Student: The target is the exodeoxyribonuclease 7 small subunit from Chloroflexota: MSDNSNPTPEQLENLTFEEVLALLNETVSNLDQGDLSLDHATKLYEQGMIFSEICLKRLNDAQLKISDIQEKHSKSTENNLANT

The starting binder is a nanobody, numbered sequentially along its chain: QVQLVESGGGSVQAGGSLRLSCAASGNILVILSMGWFRQGPGKEREGVASIDTLGGSTYYTDSVKGRFTISQDNAKNTIYLQMNSLKPEDTAMYFCAGKFLIRDPSGRPVIRSYWGRGTQVTVSS

Predicted complex (target, then binder):
């Protein structure tokens, strides 16, 4: 019943986006090989969903940060024009 | 770079037991899998047992099922192969191999496979 095969949440938290993406790509490659028991494939699928969700969240957070930077830059430009 | 170092090989009489160890060292971010392979005299290398850390699965080749047990100690980056009820046909060079997430010299994540130098197991009748 040991689950020593999975990266812990703490290990995942310390990895970069690119590192988690590498784990996701490897999981997909293993699933694609086609010689897996149902139990093994299910465990890999569950692990891949965890990696995918982490990647998506980090992409969404990056998009929000870009939007915030753009909004602040637009407000700064608008304020400068009004003071002219 | 990852280095794999096997130990625990030797000579034993048929029916005996040995325990192999393989320690992984280096800049390892994640261990994806580790396992044991063997090559007997005049034979091709074959997989013996492995642990797939991503899927939580172990594999054993049919000829060793019930006799060999693979295990791991993640705190030490080490796997073990407990070999019981040894037979002369188990005589081989045993290699440790693994697949790891590492950073290359540029700092980029890469997945690489590494092999140890092997340890000899000899089972006399």
């Amino acid at each position: 019943m040991s689950d020593n095969s999975n990266p812990t949440p703490e290990q995942l938290e310390n990895l970069t986006f690119e590192e988690v993406l590498a784990l996701l790509n490897e999981t997909v490659s293993n699933l694609d090989q086609g010689d897996l028991s149902l139990d093994h494939a299910t465990k890999l699928y569950e692990q891949g969903m965890i990696f995918s969700e982490i990647c998506l969240k980090r992409l969404n957070d990056a998009q929000l940060k870009i939007s915030d930077i753009q909004e602040k830059h637009s407000k700064s430009t608008e304020n400068n024009l009004a003071n002219t | 770079q990852v280095q794999l170092v096997e130990s625990g090989g030797g000579s034993v009489q048929a029916g005996g037991s040995l325990r192999l160890s393989c320690a992984a060292s280096g800049n390892i971010l994640v261990i994806l899998s580790m396992g044991w392979f063997r090559q007997g005299p005049g034979k091709e290398r074959e997989g013996v047992a492995s642990i797939d850390t991503l899927g939580g699965s172990t594999y054993y080749t049919d000829s060793v099922k019930g006799r060999f047990t693979i295990s791991q100690d993640n705190a030490k980056n080490t796997i073990y192969l407990q070999m019981n009820s040894l037979k002369p046909e188990d005589t081989a060079m045993y290699f440790c191999a693994g697949k790891f997430l590492i950073r290359d010299p540029s700092g980029r994540p890469v997945i690489r496979s590494y092999w140890g130098r092997g340890t000899q197991v000899t089972v006399s009748s």

Every structure and outcome here is a prediction, and none is a measurement.

Is the nanobody's Pro109Ile mutant a stronger binder than the starting design?

Tutor: No, it is predicted to be weaker. Pro109 in CDR3 rests against the target's Glu18 and Glu19, and with isoleucine the binder cannot be placed reliably. Proline's ring restricts the backbone, so it may hold the loop in a useful shape. The starting sequence remains the working design.

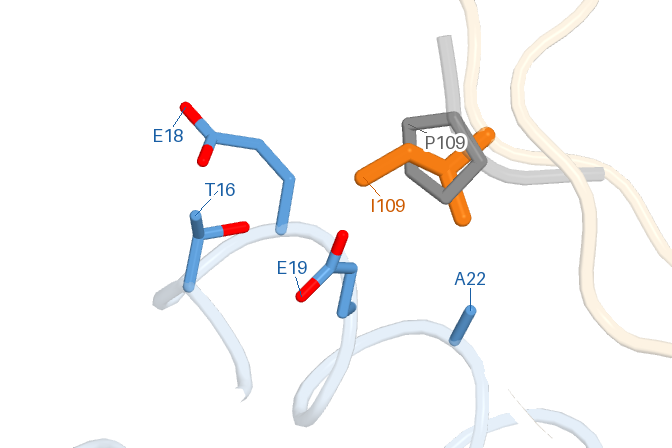
Pro109Ile is shown with the old side chain in gray, the new one in orange, and target Thr16, Glu18, Glu19 and Ala22 in blue. Each close-up shows one of several predicted models, with close polar atoms joined by dashes; some don't hold up in repeat predictions, and the text doesn't count them.

Student: Up, down or flat: how does Ile111Asn affect binding?

Tutor: Flat, by prediction. Ile111 in CDR3 lies against the target's Glu26, and asparagine forms a hydrogen bond to that same residue. Trading a nonpolar contact for a polar one seems to be an even exchange here, and Ile111 stays.

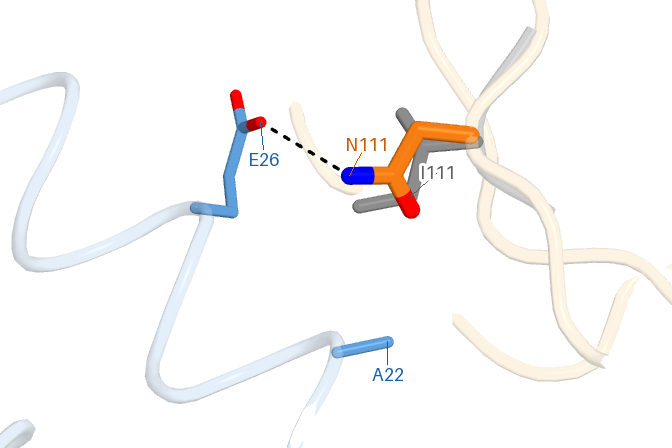
Ile111Asn is shown beside target Ala22 and Glu26.

Student: Does Leu101Arg improve complementarity with the target?

Tutor: No, predicted binding worsens sharply. Leu101 in CDR3 sits against the target's Glu19 and Leu23, while the mutant has no dependable binding position. Arginine could in principle pair with the glutamate, but a long, charged side chain probably suits the neighboring leucine poorly. Leu101 is kept.

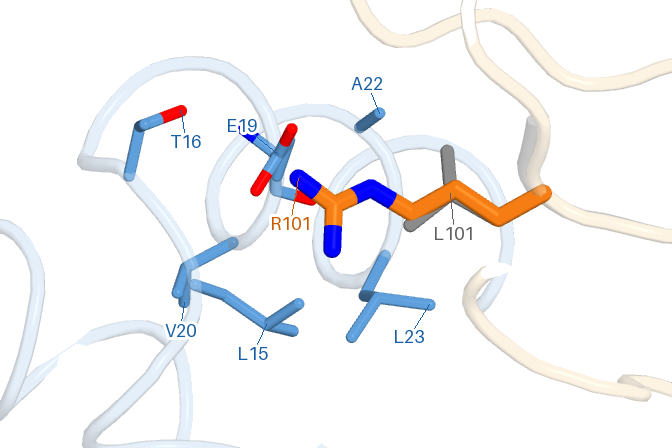
Leu101Arg is laid onto the earlier design's pose, among target Leu15, Glu19, Val20, Ala22 and Leu23.

Student: Does the Arg103Tyr mutant lose affinity?

Tutor: Yes, it is expected to, so arginine stays. Arg103 in CDR3 forms a salt bridge with the target's Glu19. Tyrosine has no positive charge to offer that carboxylate, which may be why the mutant's placement is uncertain.

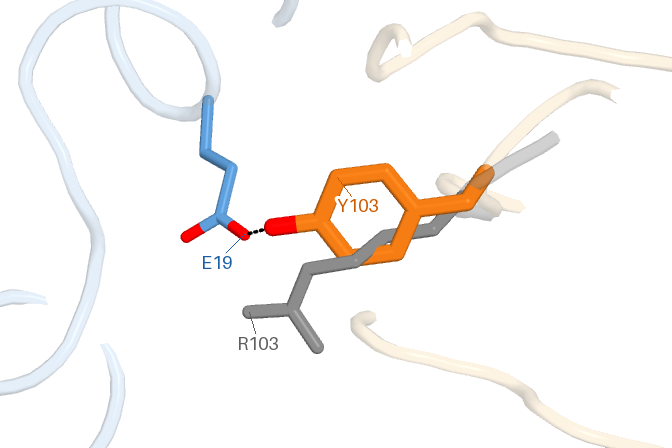
Arg103Tyr is shown with target Glu19.

Student: Would Ser57Gly strengthen the binder's grip?

Tutor: No, modelled binding stays roughly where it was. Ser57 in CDR2 leans on the target's His40, which glycine only grazes. The serine side chain appears to contribute little, but removing it brings no gain, and the substitution is not adopted.

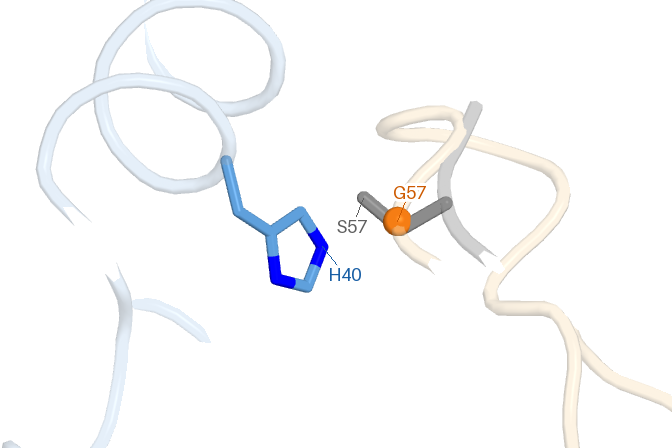
Ser57Gly is shown next to target His40.

Student: Is Ile111Arg a stronger binder than the working design?

Tutor: No, the two are predicted to be equivalent. Arginine still lies against the target's Glu26 and adds a salt bridge to it. The binder's Lys99 already pairs with that glutamate, so a second charge may add little. Isoleucine, asparagine and arginine all serve about equally, and isoleucine remains.

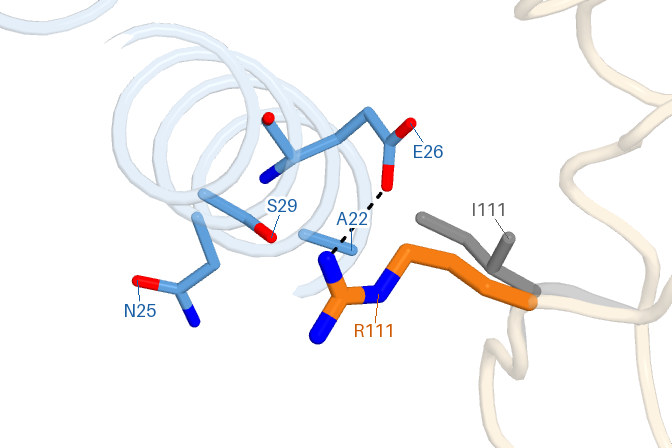
Ile111Arg is shown with target Ala22, Asn25, Glu26 and Ser29.

Student: Does Thr53Phe send binding up, down or nowhere?

Tutor: Up, in the prediction. Thr53 in CDR2 hardly reaches Asn6, in a loop of the target, whereas Phe53 makes a backbone-to-backbone hydrogen bond with it. The ring cannot make that bond itself, so it may help by settling the two backbones together. Although the binder's Leu32 loses its contact with target Glu26, this mutant becomes the working design.

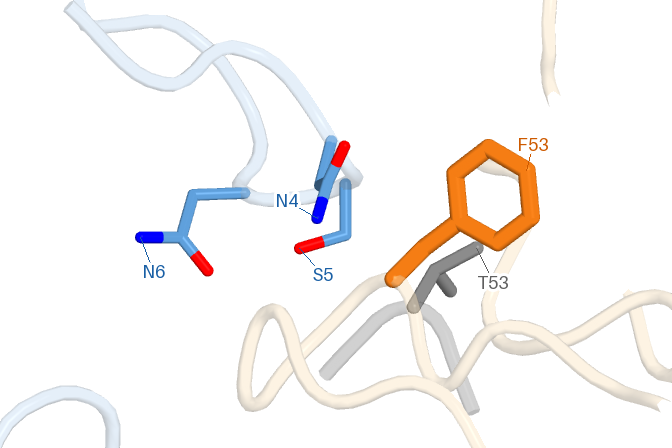
Thr53Phe is shown alongside target Asn4, Ser5 and Asn6.

Student: Does Leu29Met give a better fit at the interface?

Tutor: No, computed binding is much worse, and leucine is retained. Leu29 in CDR1 rests on the target's Glu19, and with methionine no trustworthy arrangement of the complex emerges. Both side chains are hydrophobic and similar in size, and the contacts do not explain so large a loss.

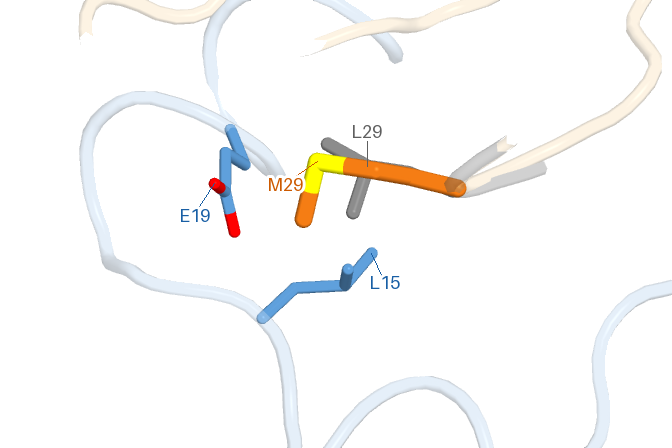
Leu29Met is shown near target Leu15 and Glu19.

Student: Does Val30Trp cost the binder affinity?

Tutor: Yes, a large loss is predicted. Val30 in CDR1 nestles against the target's Pro7 and Leu23, a nonpolar setting suited to a small hydrophobic residue. The mutant cannot be positioned with any certainty, plausibly because tryptophan is too bulky for the space. Val30 stays.

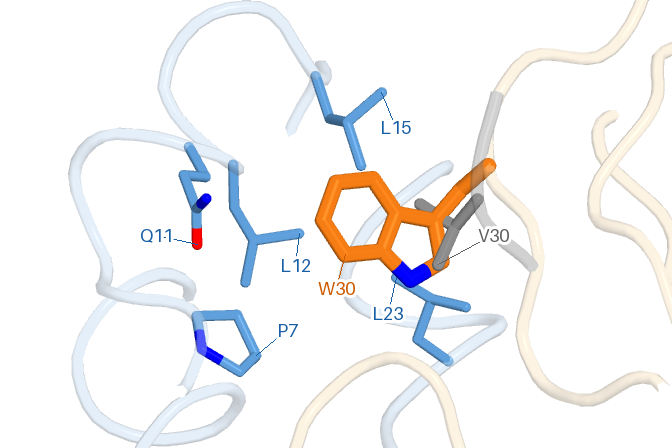
Val30Trp is shown among target Pro7, Gln11, Leu12, Leu15 and Leu23.

Student: Would Arg103Pro tighten the hold on the target?

Tutor: No, it is expected to weaken the hold greatly. Proline cannot reproduce arginine's salt bridge to target Glu19, and it may also distort CDR3. How this mutant would sit on the target is unclear, and it is set aside.

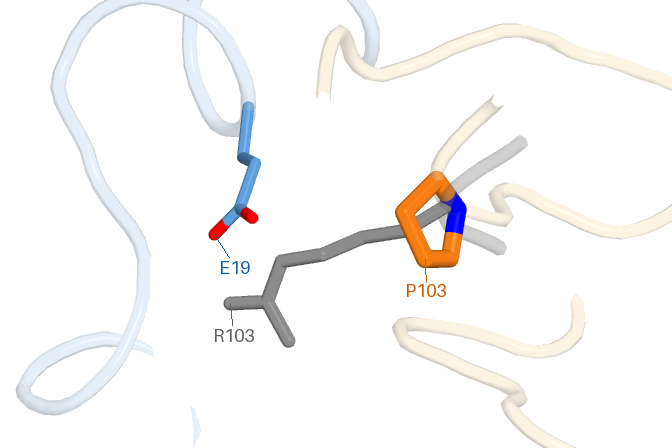
Arg103Pro is shown with target Glu19.

Student: Does Asp52Leu bind more strongly than the working design?

Tutor: No, far more weakly, according to the prediction. Asp52 in CDR2 makes a hydrogen bond to the target's His40, and the leucine mutant finds no convincing way to bind. Leucine has a similar branched shape but no polar group, which suggests that the polar pairing matters. Asp52 is kept.

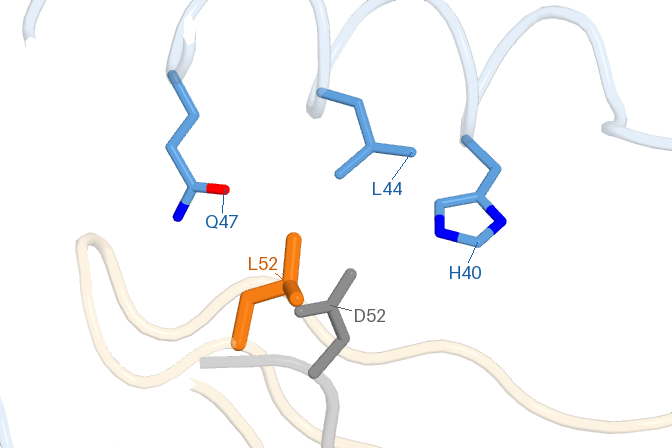
Asp52Leu is shown near target His40, Leu44 and Gln47.

Student: Up, down or flat: what does Arg103Tyr do now that the binder carries Phe53?

Tutor: Down, and steeply, in the model. Arginine's salt bridge to target Glu19 again gives way to a poorly defined complex. Tyrosine fares badly in both backgrounds, as does proline in this one, which points to a need for the positive charge. Arg103 remains.

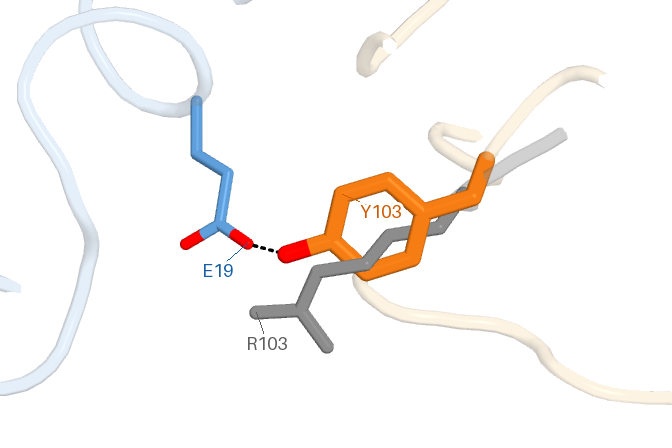
Arg103Tyr is shown beside target Glu19.

Student: Does Gly55Ala improve complementarity?

Tutor: Yes, predicted binding improves. Gly55 in CDR2 only brushes the target's Asn6, Lys43 and Leu44, while alanine settles against Lys43 and Leu44. Its methyl group probably fills a small gap beside the leucine and the lysine's hydrocarbon stem. The binder's Leu32 also gains contact with target Leu23 and Glu26. Ala55 joins Phe53 in the working design.

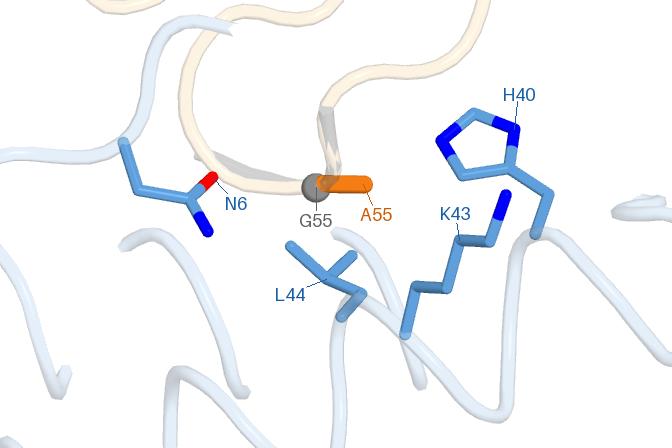
Gly55Ala is shown with target Asn6, His40, Lys43 and Leu44.

Student: Does the Ser57Val mutant lose affinity?

Tutor: No, it gains predicted affinity. Serine touches the target's His40, and valine reaches both His40 and Lys43, though the binder's Phe53 loses a contact with target Ser5. Since glycine here makes little difference in the starting design, the gain likely comes from added nonpolar surface more than from removing the hydroxyl. Val57 is carried forward.

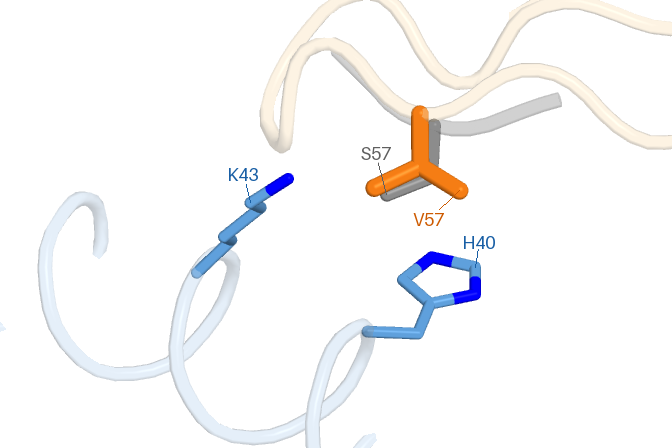
Ser57Val is shown next to target His40 and Lys43.

Student: Would Leu101Ile strengthen the grip?

Tutor: No, the modelled grip is much weaker. Leucine contacts the target's Glu19 and Leu23. Isoleucine keeps Leu23 but exchanges Glu19 for target Ala22, and the binder's Leu32 comes away from Leu23. Isoleucine branches closer to the backbone, so shape seems to matter here as well as hydrophobicity. Leu101 stays.

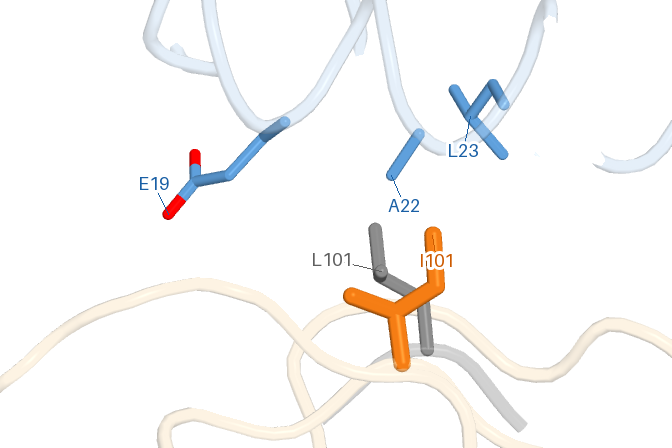
Leu101Ile is shown with target Glu19, Ala22 and Leu23.

Student: Is Leu29Lys a stronger binder than the working design?

Tutor: No, it is computed to be about equal. Lysine replaces leucine's nonpolar contact on target Glu19 with a salt bridge. The binder's Arg103 also gains close contact with that glutamate, as does its Ile111 with target Ala22. The charge pair may compensate for losing leucine in a way that methionine cannot, although those two mutants have different backgrounds. Leu29 is retained.

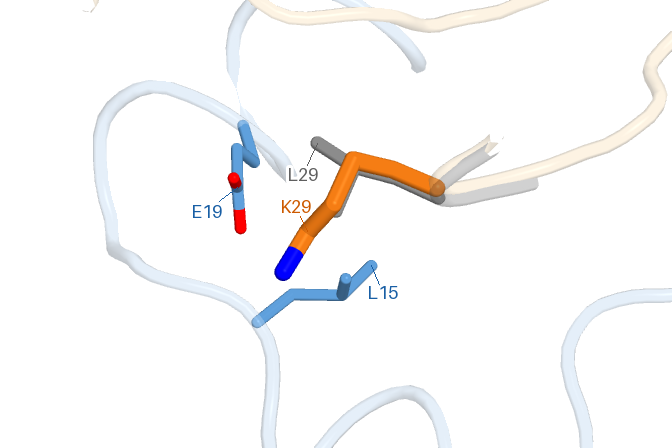
Leu29Lys is shown near target Leu15 and Glu19.

Student: Is binding up, down or flat with Ile51Thr?

Tutor: Flat, as predicted. Ile51 in CDR2 lies against the target's Asn4, while the smaller threonine makes no consistent contact with the target. That contact appears dispensable, and the working design is left as it is.

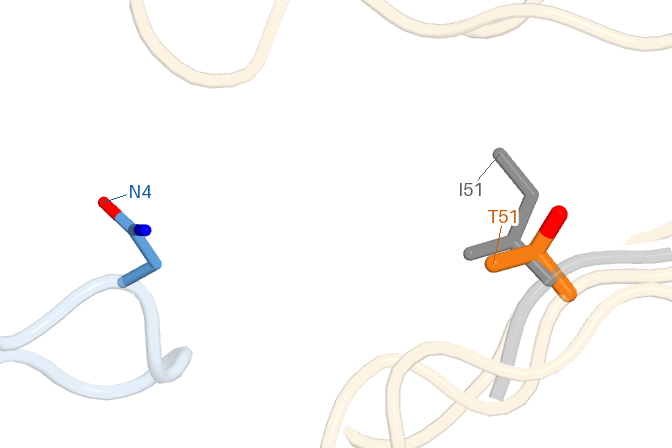
Ile51Thr is shown beside target Asn4.

Student: Does Phe53Thr improve the fit to the target?

Tutor: No, predicted binding worsens. Phenylalanine now rests against the target's Asn6, which the restored threonine scarcely meets. This reversal suggests that the larger side chain still contributes with Ala55 and Val57 present in the binder, so Phe53 stays.

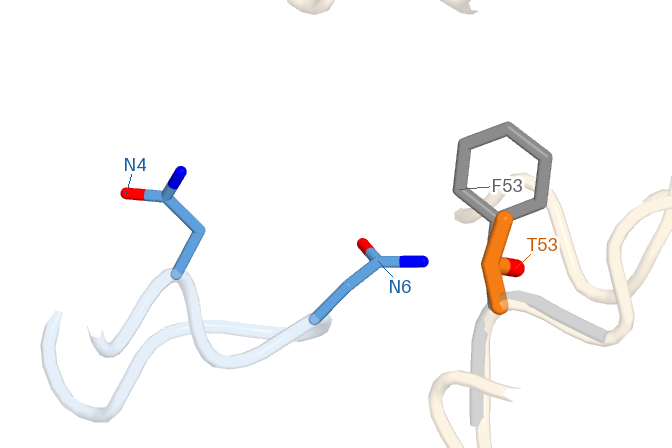
Phe53Thr is shown with target Asn4 and Asn6.

Student: Which design comes out best overall?

Tutor: The one carrying Thr53Phe, Gly55Ala and Ser57Val, all in CDR2. It is predicted to bind far better than the starting design, though confidence in its modelled interface is only moderate.

Its sequence is: QVQLVESGGGSVQAGGSLRLSCAASGNILVILSMGWFRQGPGKEREGVASIDFLAGVTYYTDSVKGRFTISQDNAKNTIYLQMNSLKPEDTAMYFCAGKFLIRDPSGRPVIRSYWGRGTQVTVSS

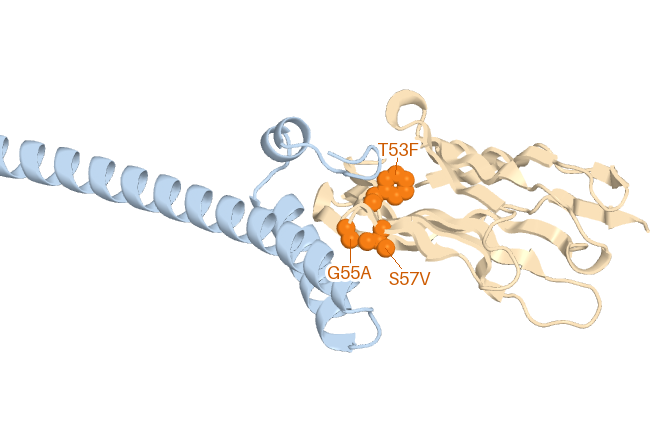
The whole final complex is shown with the target in pale blue, the binder in pale orange, and the side chains that differ from the start as orange spheres.

Student: What does this target want from a binder?

Tutor: Along the target helix that bears Glu18, Glu19, Leu23 and Glu26, the predictions favor closely fitted nonpolar side chains next to positive charges. The binder supplies Leu101 and Val30 against Leu23, Pro109 against Glu18 and Glu19, and Arg103 paired with Glu19. Its Lys99 pairs with Glu26, though no mutant tests that. Binder position 29 accepts leucine or lysine, position 111 takes isoleucine, asparagine or arginine, and position 51 tolerates threonine.

In CDR2, the predictions favor keeping Asp52 as a polar partner for target His40 and adding nonpolar surface around it. That means phenylalanine at 53 against target Asn6, alanine at 55 against target Lys43 and Leu44, and valine at 57 against target His40 and Lys43.

They disfavor removing the binder's charge at 52 or 103, putting a bulky ring at 30, and exchanging the proline at 109 for isoleucine. Arginine at 101 is also costly, and the extra salt bridges at 29 and 111 bring no clear predicted gain. Even conservative substitutions call for care, since Leu29Met and Leu101Ile both sharply reduce predicted binding.